The target is an Arm DNA-binding domain-containing protein from Clostridioides difficile.

Target sequence: MNIKSAFIRKRGEKFYVYVEYIEETTGKIKQKSYGSYEKKKDAEKHLIEIKSTINNNKFVAPKDMTFVERCYKYMDMNKNNWSPYTVTNTKSWVKNYIEPLFKNLKLTEVNPSSVQAFVNYNFNNSTFTSAKVRYSFLSSVIREAYRLREIHENSCDFVKLPHKENSSKIEIYNREEALLLIEKLNNSNIEIPIFLMLTSRFATGRSYWA

Starting minibinder: MTVERLIRAARILKEGNPDAAETAQEILNDVQSGKFKTQAEKREAADLLQNAAFYEQYDGDPEFFELLQ

This is the structural model for those sequences.
């Protein structure tokens, strides 16, 4: 367990709940805010919940908690830092996009294959950007569980995200090669459909074309 | 909501939070390419930026949140 302490700090007129932890990669002590409150009593309530969560993670058996339940716990821990829209939208995303794919999978059973299946489904069935932001939520849940020693690895480290039109490939496919291909196609009387397909592909990730 | 506000907010998030930077850049690219044309679509882009910021625990420049209101 890399958590050193949890405490309340007053900053201005608000009371902030902090967790102090050892960052595993550096060995350095860091602090993270888990919420701010206008009343000290509300901050103390949240602090008790965090300490209870930490103590439960020290018990002998692996967690029975499902990954879905951990997602809801993560939202509960952060809801006072999020806008009401983000809270509502995140609940909808967990219900509609996480629950169906993870079902009753235990938090400790989450692995690169299950995360990759989520990525593949969401990026094939949503806009790229929506899928990317949804993945950001899922990865933040897994990263926190790893940091709190609830799981032994961050499975997201082993997952490949889709690229939007392979923009690095567009940079490798140099201007001279593209112009030569276009010139060759112009001499064959099928230039417009192929040219539109070629420029459309480059336009989504291009850095050298208008 | 305007495209200019979305661009500025995306840049603030990208520069202010390394963990959100890639996601902010992807949203920025979509905004600059004209993907969000209607007010409903621009509100969606603003909400995506705000969600990404919250998931990565961004608590930096208050202008970011004001731009997205």
């Amino acid at each position: 367990m890399n958590i050193k302490s949890a405490f309340i700090r007053k900053r201005g007129e608000k009371f902030y709940v902090y967790v102090e932890y050892i960052e595993e990669t550096t060995g350095k002590i860091k602090q993270k805010s888990y919420g701010s409150y206008e009343k000290k009593k509300d901050a103390e309530k949240h602090l008790i919940e965090i300490k209870s969560t930490i103590n439960n993670n020290k018990f002998v058996a692996p967690k029975d908690m499902t990954f879905v339940e951990r997602c809801y716990k993560y939202m509960d821990m952060n809801k006072n830092n999020w806008s009401p829209y983000t809270v509502t939208n995140t609940k909808s995303w967990v219900k509609n996009y996480i629950e169906p794919l993870f079902k009753n999978l235990k938090l400790t059973e989450v692995n690169p294959s299950s995360v990759q299946a989520f990525v593949n489904y969401n990026f094939n069935n949503s806009t790229f950007t929506s899928a990317k932001v949804r993945y950001s939520f899922l990865s933040s849940v897994i990263r926190e569980a790893y940091r709190l020693r609830e799981i032994h690895e961050n499975s997201c480290d082993f997952v490949k995200l889709p690229h939007k039109e392979n923009s690095s490939k567009i940079e490798i496919y140099n201007r001279e090669e593209a112009l030569l291909l276009i010139e060759k196609l112009n001499n064959s009387n099928i230039e417009i459909p192929i040219f539109l397909m070629l420029t459309s592909r480059f336009a989504t990730g291009r850095s050298y074309w208008a | 909501m305007t495209v200019e506000r979305l661009i500025r907010a995306a840049r603030i998030l990208k520069e202010g939070n390394p963990d959100a930077a890639e996601t902010a850049q992807e949203i920025l690219n979509d905004v600059q390419s004209g993907k969000f044309k209607t007010q409903a679509e621009k509100r969606e882009a603003a909400d995506l930026l705000q969600n990404a910021a919250f998931y990565e625990q961004y608590d930096g420049d208050p202008e970011f949140f004001e731009l997205l209101q």

Nothing here is measured; every structure and every effect on binding is a computed prediction.

The likely effect of Q57->Y on the starting binder is that binding gets neither stronger nor weaker. Q57, in a loop, only grazes target Y74 and N78. The tyrosine rests against target K32 and S33 and hydrogen-bonds to Y74, while new hydrogen bonds join the binder's Y55 backbone to target S140 and binder D59 to target Y18. The extra contacts bring no clear benefit, and the start remains the running best.

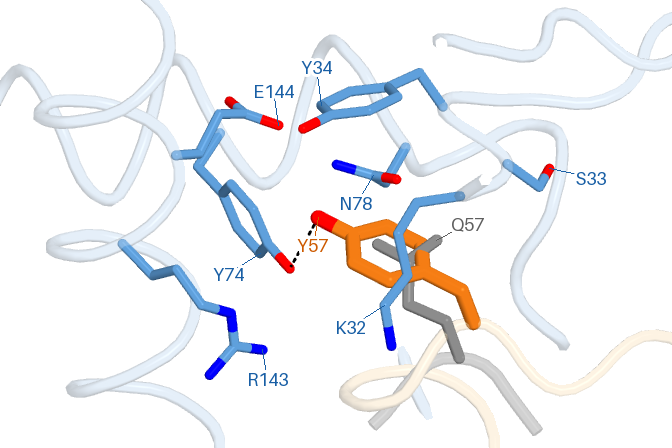
Q57->Y near target K32, S33, Y74 and N78, with the old side chain gray, the new one orange and target residues blue. Here and below, any dashes link polar atoms that lie close in one sampled model; the text follows the consensus of the predictions, so the two can differ.

When I27->Y/Q57->Y is introduced into the running best, predicted binding is weakened. I27, on binder helix 2, normally sits against target T129, and the mutant cannot be placed reliably. Since Q57->Y alone is about neutral, suspicion falls on position 27, where an aromatic ring may be too bulky. Neither change is kept.

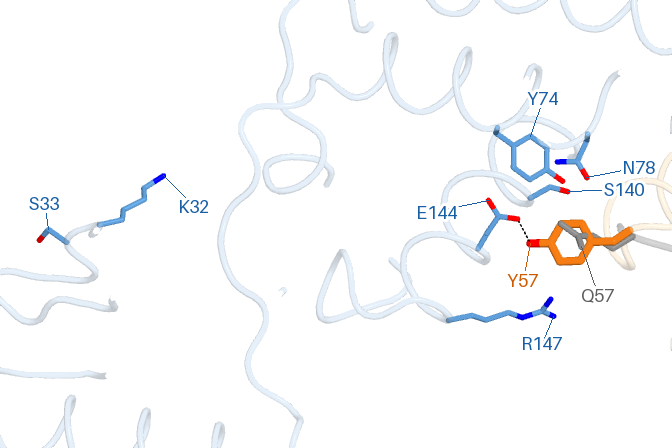
The Q57->Y change of this pair, with target K32, S33, Y74 and N78.

If T23->E is introduced, the computed verdict for binding is impairment. T23, also on helix 2, lies against target K132. A glutamate might seem a natural partner for that lysine, but no dependable binding geometry emerges. The longer side chain may fit poorly, or crowd negative charge between binder E22 and E26. T23 stays.

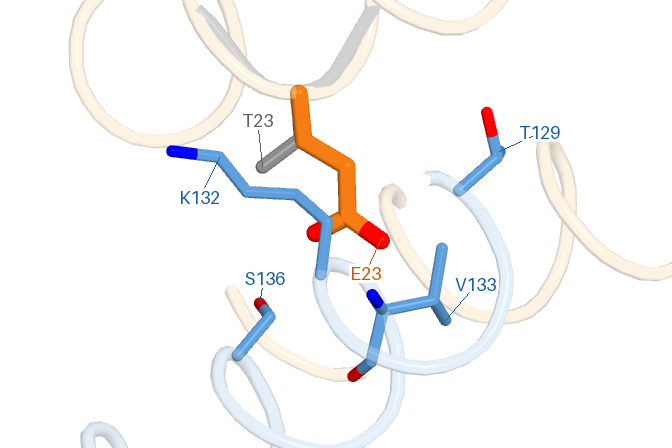
T23->E laid onto the running best's pose, beside target T129, K132, V133 and S136.

With E26->R on the binder, predicted affinity decreases relative to the running best. E26 contacts target F128 from helix 2, and the arginine mutant has no well-defined position on the target. This helix faces target K132 and K164, so swapping a negative charge for a positive one plausibly brings repulsion. The glutamate is retained.

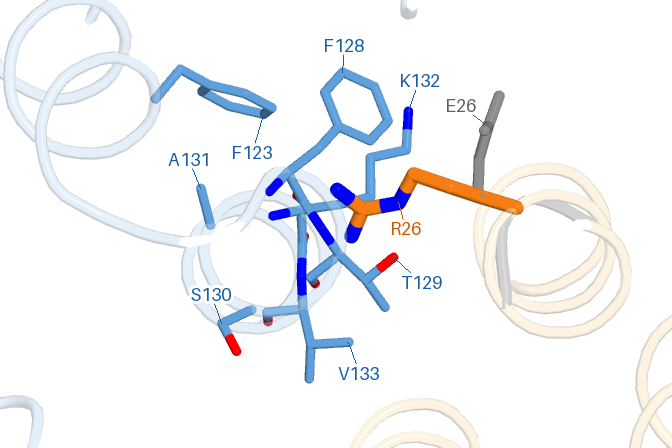
E26->R superimposed on the running best's pose, near target F128, T129 and K132.

According to the structural model, Q50->M/F54->I decreases binding to the target. On binder helix 3, Q50 hydrogen-bonds to target S83, while F54 covers target W82, S83 and T86 and makes a backbone hydrogen bond to W82. How the mutant docks is uncertain, so the contacts do not show which change is responsible. Both are dropped.

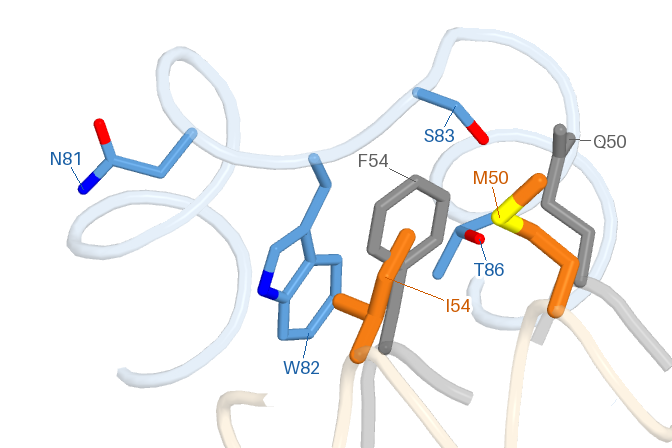
Q50->M/F54->I with target N81, W82, S83 and T86.

With Y55->H, the modelled hold of the binder on the target loosens. Y55 reaches from helix 3 in among target W82, T90, W93, V133, S136 and F137, and hydrogen-bonds to T90. The histidine mutant yields no trustworthy complex. Its smaller, more polar ring probably fills this largely hydrophobic pocket less well, and Y55 is kept.

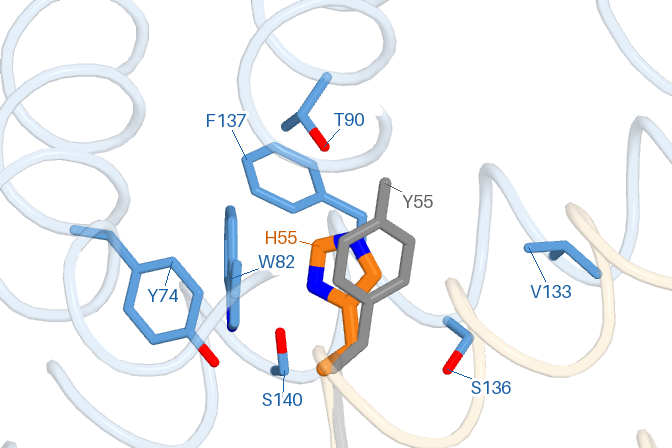
Y55->H laid onto the running best's pose, among target W82, T90, V133 and F137.

The likely effect of Q50->L/F54->A is that binding gets much stronger. L50 gives up the hydrogen bond to target S83 and only brushes T86. A54 keeps both the packing and the backbone hydrogen bond with target W82 but no longer covers S83 or T86, and binder E26 gains contact with target K132. These contacts do not explain so large a gain. Alanine favors helices and may let helix 3 seat more comfortably than phenylalanine or branched isoleucine does, though neither change is tested alone. This mutant becomes the running best.

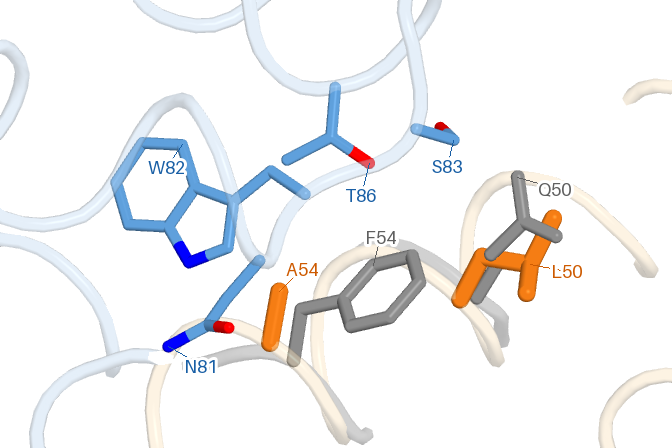
Q50->L/F54->A with target N81, W82, S83 and T86.

When L48->M/E56->F is introduced into the running best, predicted binding is greatly weakened. On helix 3, L48 lies against target S130 and V133, and E56 has a hydrogen bond to target S136 and a salt bridge with R143. The mutant finds no convincing placement. Phenylalanine can make neither polar interaction, a plausible cause, although the methionine may also contribute. The pair is discarded.

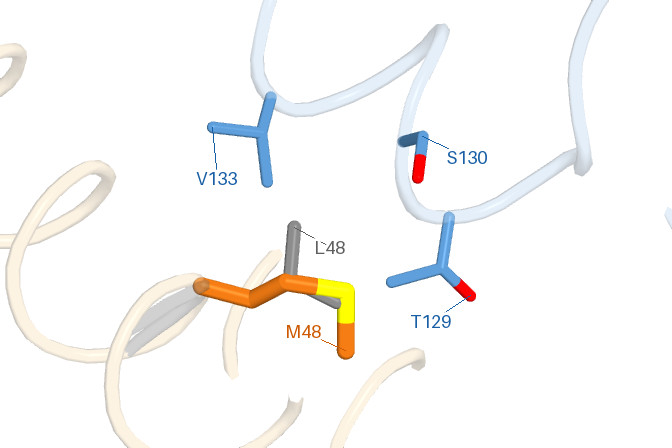
L48->M overlaid on the running best's pose, beside target T129, S130 and V133.

If Y55->L is introduced, the computed verdict is severe impairment. In the running best, Y55 touches target W82, T86, W93, V133, S136 and F137, hydrogen-bonds to T90, and bonds through its backbone to S140. With leucine the bound arrangement is unresolved. Hydrophobicity alone seems insufficient in a pocket lined with aromatic rings, and the tyrosine stays.

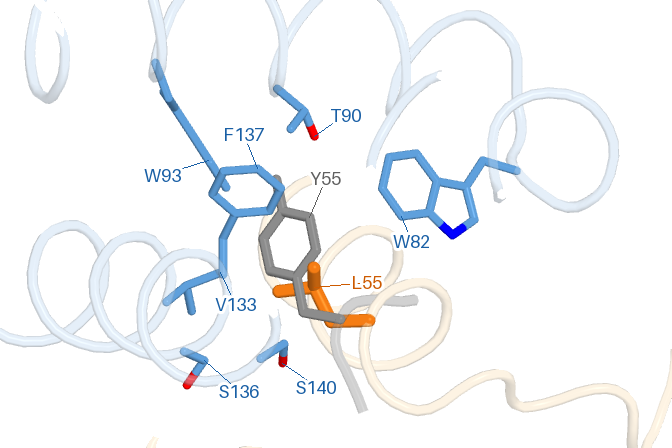
Y55->L among target W82, T90, W93, V133 and F137.

With D47->W/Y55->M on the binder, predicted affinity falls below that of the running best. D47, on helix 3, originally leans on target Y85. In the mutant the binder shifts, and W47 meets target N89, T90, W93, V133, R134 and F137, with a hydrogen bond to T90, while M55 makes only glancing contact. Binder E44 gains a salt bridge with target R134, and binder K35 and L50 settle against target T127 and T86, but the salt bridges from helix 2 to target K132 and K164 are lost. Tryptophan appears to take over part of the tyrosine's pocket, which may soften the loss. Neither change is carried forward.

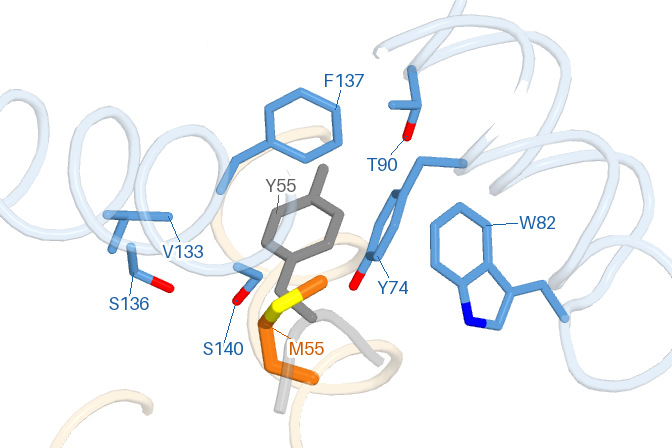
The Y55->M change, with target Y74, W82, S136 and S140.

According to the structural model, I27->Q/Y55->T sharply decreases binding. Glutamine puts a polar group where I27 meets target T129, and threonine is much too short to reproduce the tyrosine's reach. No reliable complex is obtained. The single changes at position 55 suggest that losing the tyrosine could be enough, leaving the role of Q27 open. The running best stands.

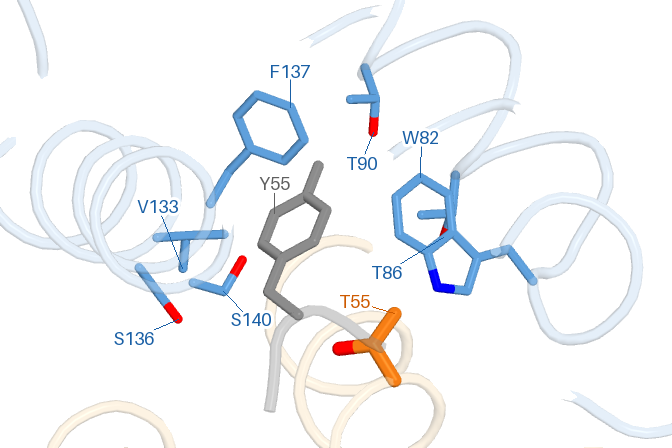
Y55->T laid onto the running best's pose, near target W82, T86, T90 and F137.

With S33->E, the modelled hold of the binder on the target tightens. Neither side chain has a steady target contact at this helix 2 position. The differences appear on helix 3: R43 and L50 now rest on target Y85, D47 hydrogen-bonds to target N89, and A54 loses its backbone bond to target W82. Extra negative charge may suit the target lysines facing helix 2, but no direct contact establishes that. E33 joins the running best.

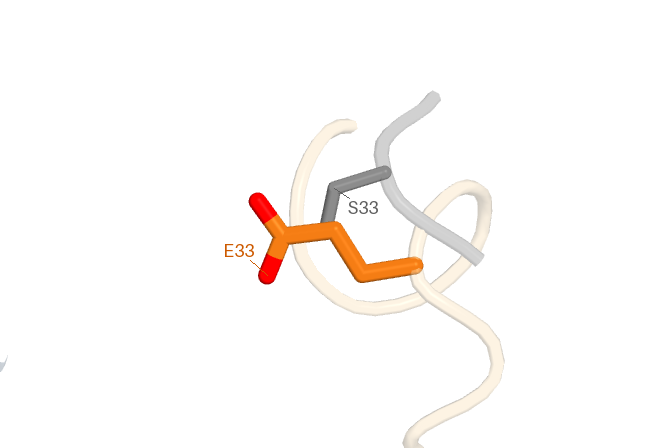
S33->E on the binder, with no target residue near enough to be drawn.

The likely effect of E56->Y is that binding gets much weaker. The change removes the carboxylate that pairs with target R143 and hydrogen-bonds to target S136, and the mutant cannot be docked with any certainty. Together with the earlier mutant carrying F56, this suggests that the site needs a negative charge that an aromatic ring cannot supply. E56 is retained.

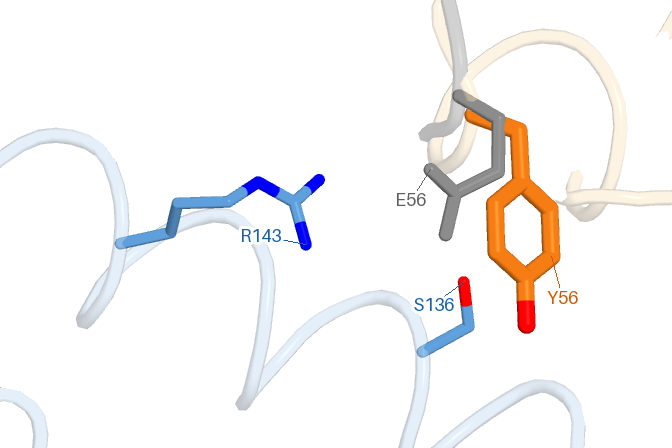
E56->Y superimposed on the running best's pose, with target S136 and R143.

When R43->L is introduced into the running best, predicted binding is greatly weakened. R43, on helix 3, lies against target Y85. Leucine makes no lasting contact, and binder L50 loses its own contact with Y85 as well. Arginine's length and flat charged end may help seat the helix against this ring, although the lost contacts seem modest for such a drop. R43 stays.

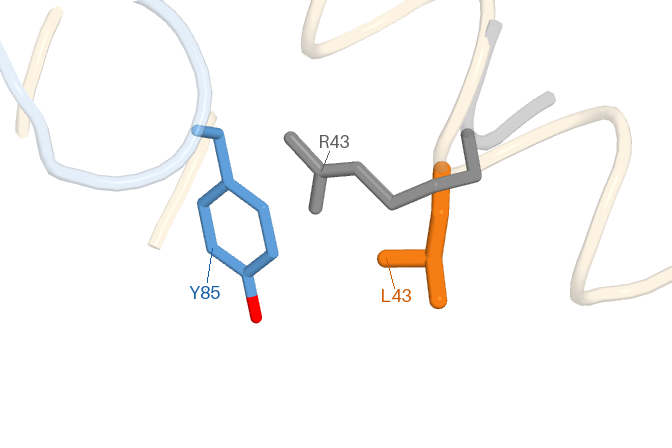
R43->L with target Y85.

If L50->M/Y55->F is introduced, the computed verdict is severe impairment. F55 still sits among target W82, W93, V133, S136 and F137 and also touches T86, but has no hydroxyl to offer T90. M50 loses the leucine's contact with target Y85. The binder shifts, separating its R43 from target Y85 and breaking the hydrogen bonds from its D47 and E56 to target N89 and S136. The hydroxyl may fix the position of helix 3, but its effect cannot be separated from that of M50. Both changes are dropped.

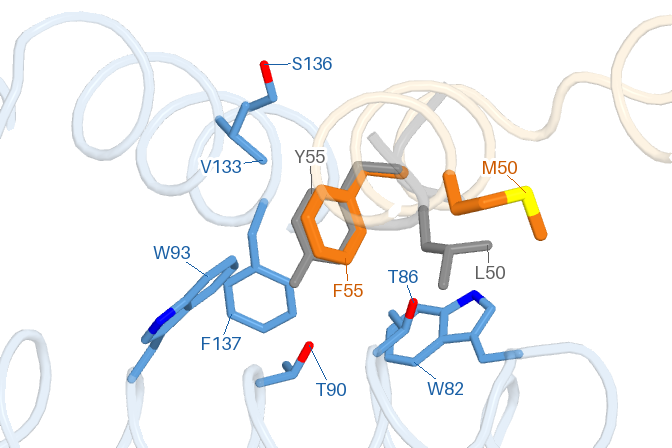
L50->M/Y55->F with target W82, T86, T90, W93 and F137.

With D47->G on the binder, predicted affinity increases relative to the running best. D47 contacts target Y85 and N89 and hydrogen-bonds to the latter, whereas glycine hardly reaches Y85. Binder N51 picks up a hydrogen bond to N89, while binder T23 and R43 lose contact with target K132 and Y85. Removing the side chain may give N51 better access to its partner. The result also suggests that packing on Y85 is not the whole reason R43 matters. G47 is carried forward.

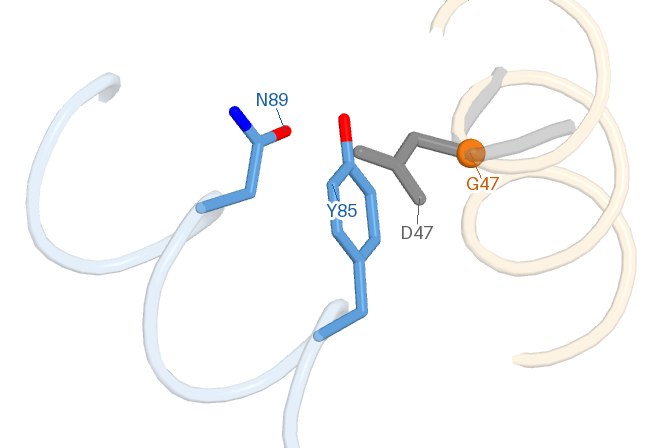
D47->G with target Y85 and N89.

According to the structural model, N29->E/F36->Y increases binding to the target. Neither N29, on helix 2, nor F36, in the following loop, has a consistent partner beforehand. E29 now forms a salt bridge with target K164, Y36 hydrogen-bonds to target T129, and binder L48 also comes to rest against T129. Each change adds a plausible polar interaction, so the credit cannot be divided. Both are kept.

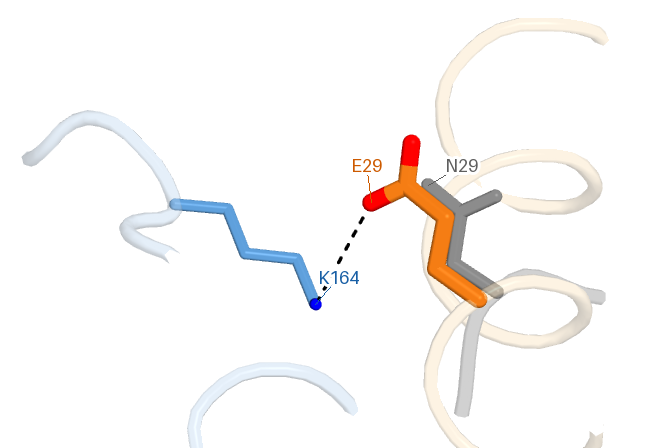
The N29->E change, with target K164.

The best design overall carries N29->E/S33->E/F36->Y/D47->G/Q50->L/F54->A. It is predicted to bind far better than the start, with a confidently modelled interface.

Final sequence: MTVERLIRAARILKEGNPDAAETAQEILEDVQEGKYKTQAEKREAAGLLLNAAAYEQYDGDPEFFELLQ

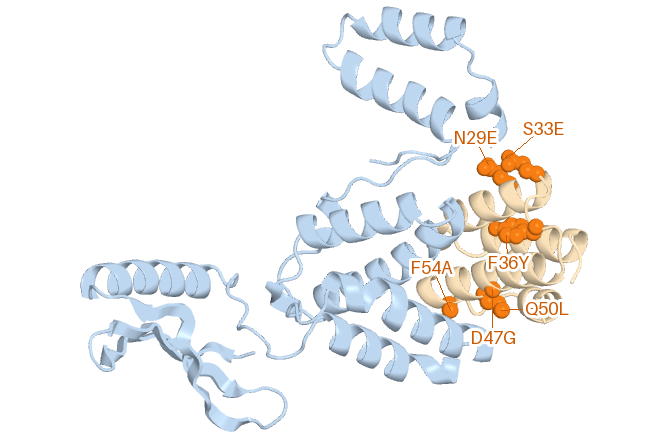
The whole final complex, with the target pale blue, the binder pale orange and side chains that differ from the start as orange spheres.

The predictions favor a binder anchored by tyrosine at position 55, its ring enclosed by target W82, W93, V133 and F137 and its hydroxyl bonded to T90. Along the same helix, they favor E56 for the salt bridge with target R143, N51 for hydrogen bonds to target T86 and N89, and a hydrophobic L48 against target W93, T129 and V133. Small residues suit the flanks: glycine at 47, and alanine at 54 beside target W82, in combination with L50 on target Y85. Arginine is preferred to leucine at 43, although it has no steady contact in the final complex.

On helix 2, the predictions favor an acidic face. Binder E22 and E26 pair with target K132, binder E29 and D30 pair with target K164, and in the final complex binder E33 hydrogen-bonds to target N166. Target T129 is held by packing from binder I27 and hydrogen bonds from binder D30 and Y36.

The changes to avoid are replacing Y55, putting an aromatic residue at 56, reversing the charge at 26 and extending the acidic face to position 23. Replacing I27, or placing methionine at 48 or 50, also looks unfavorable, though that evidence comes only from paired changes.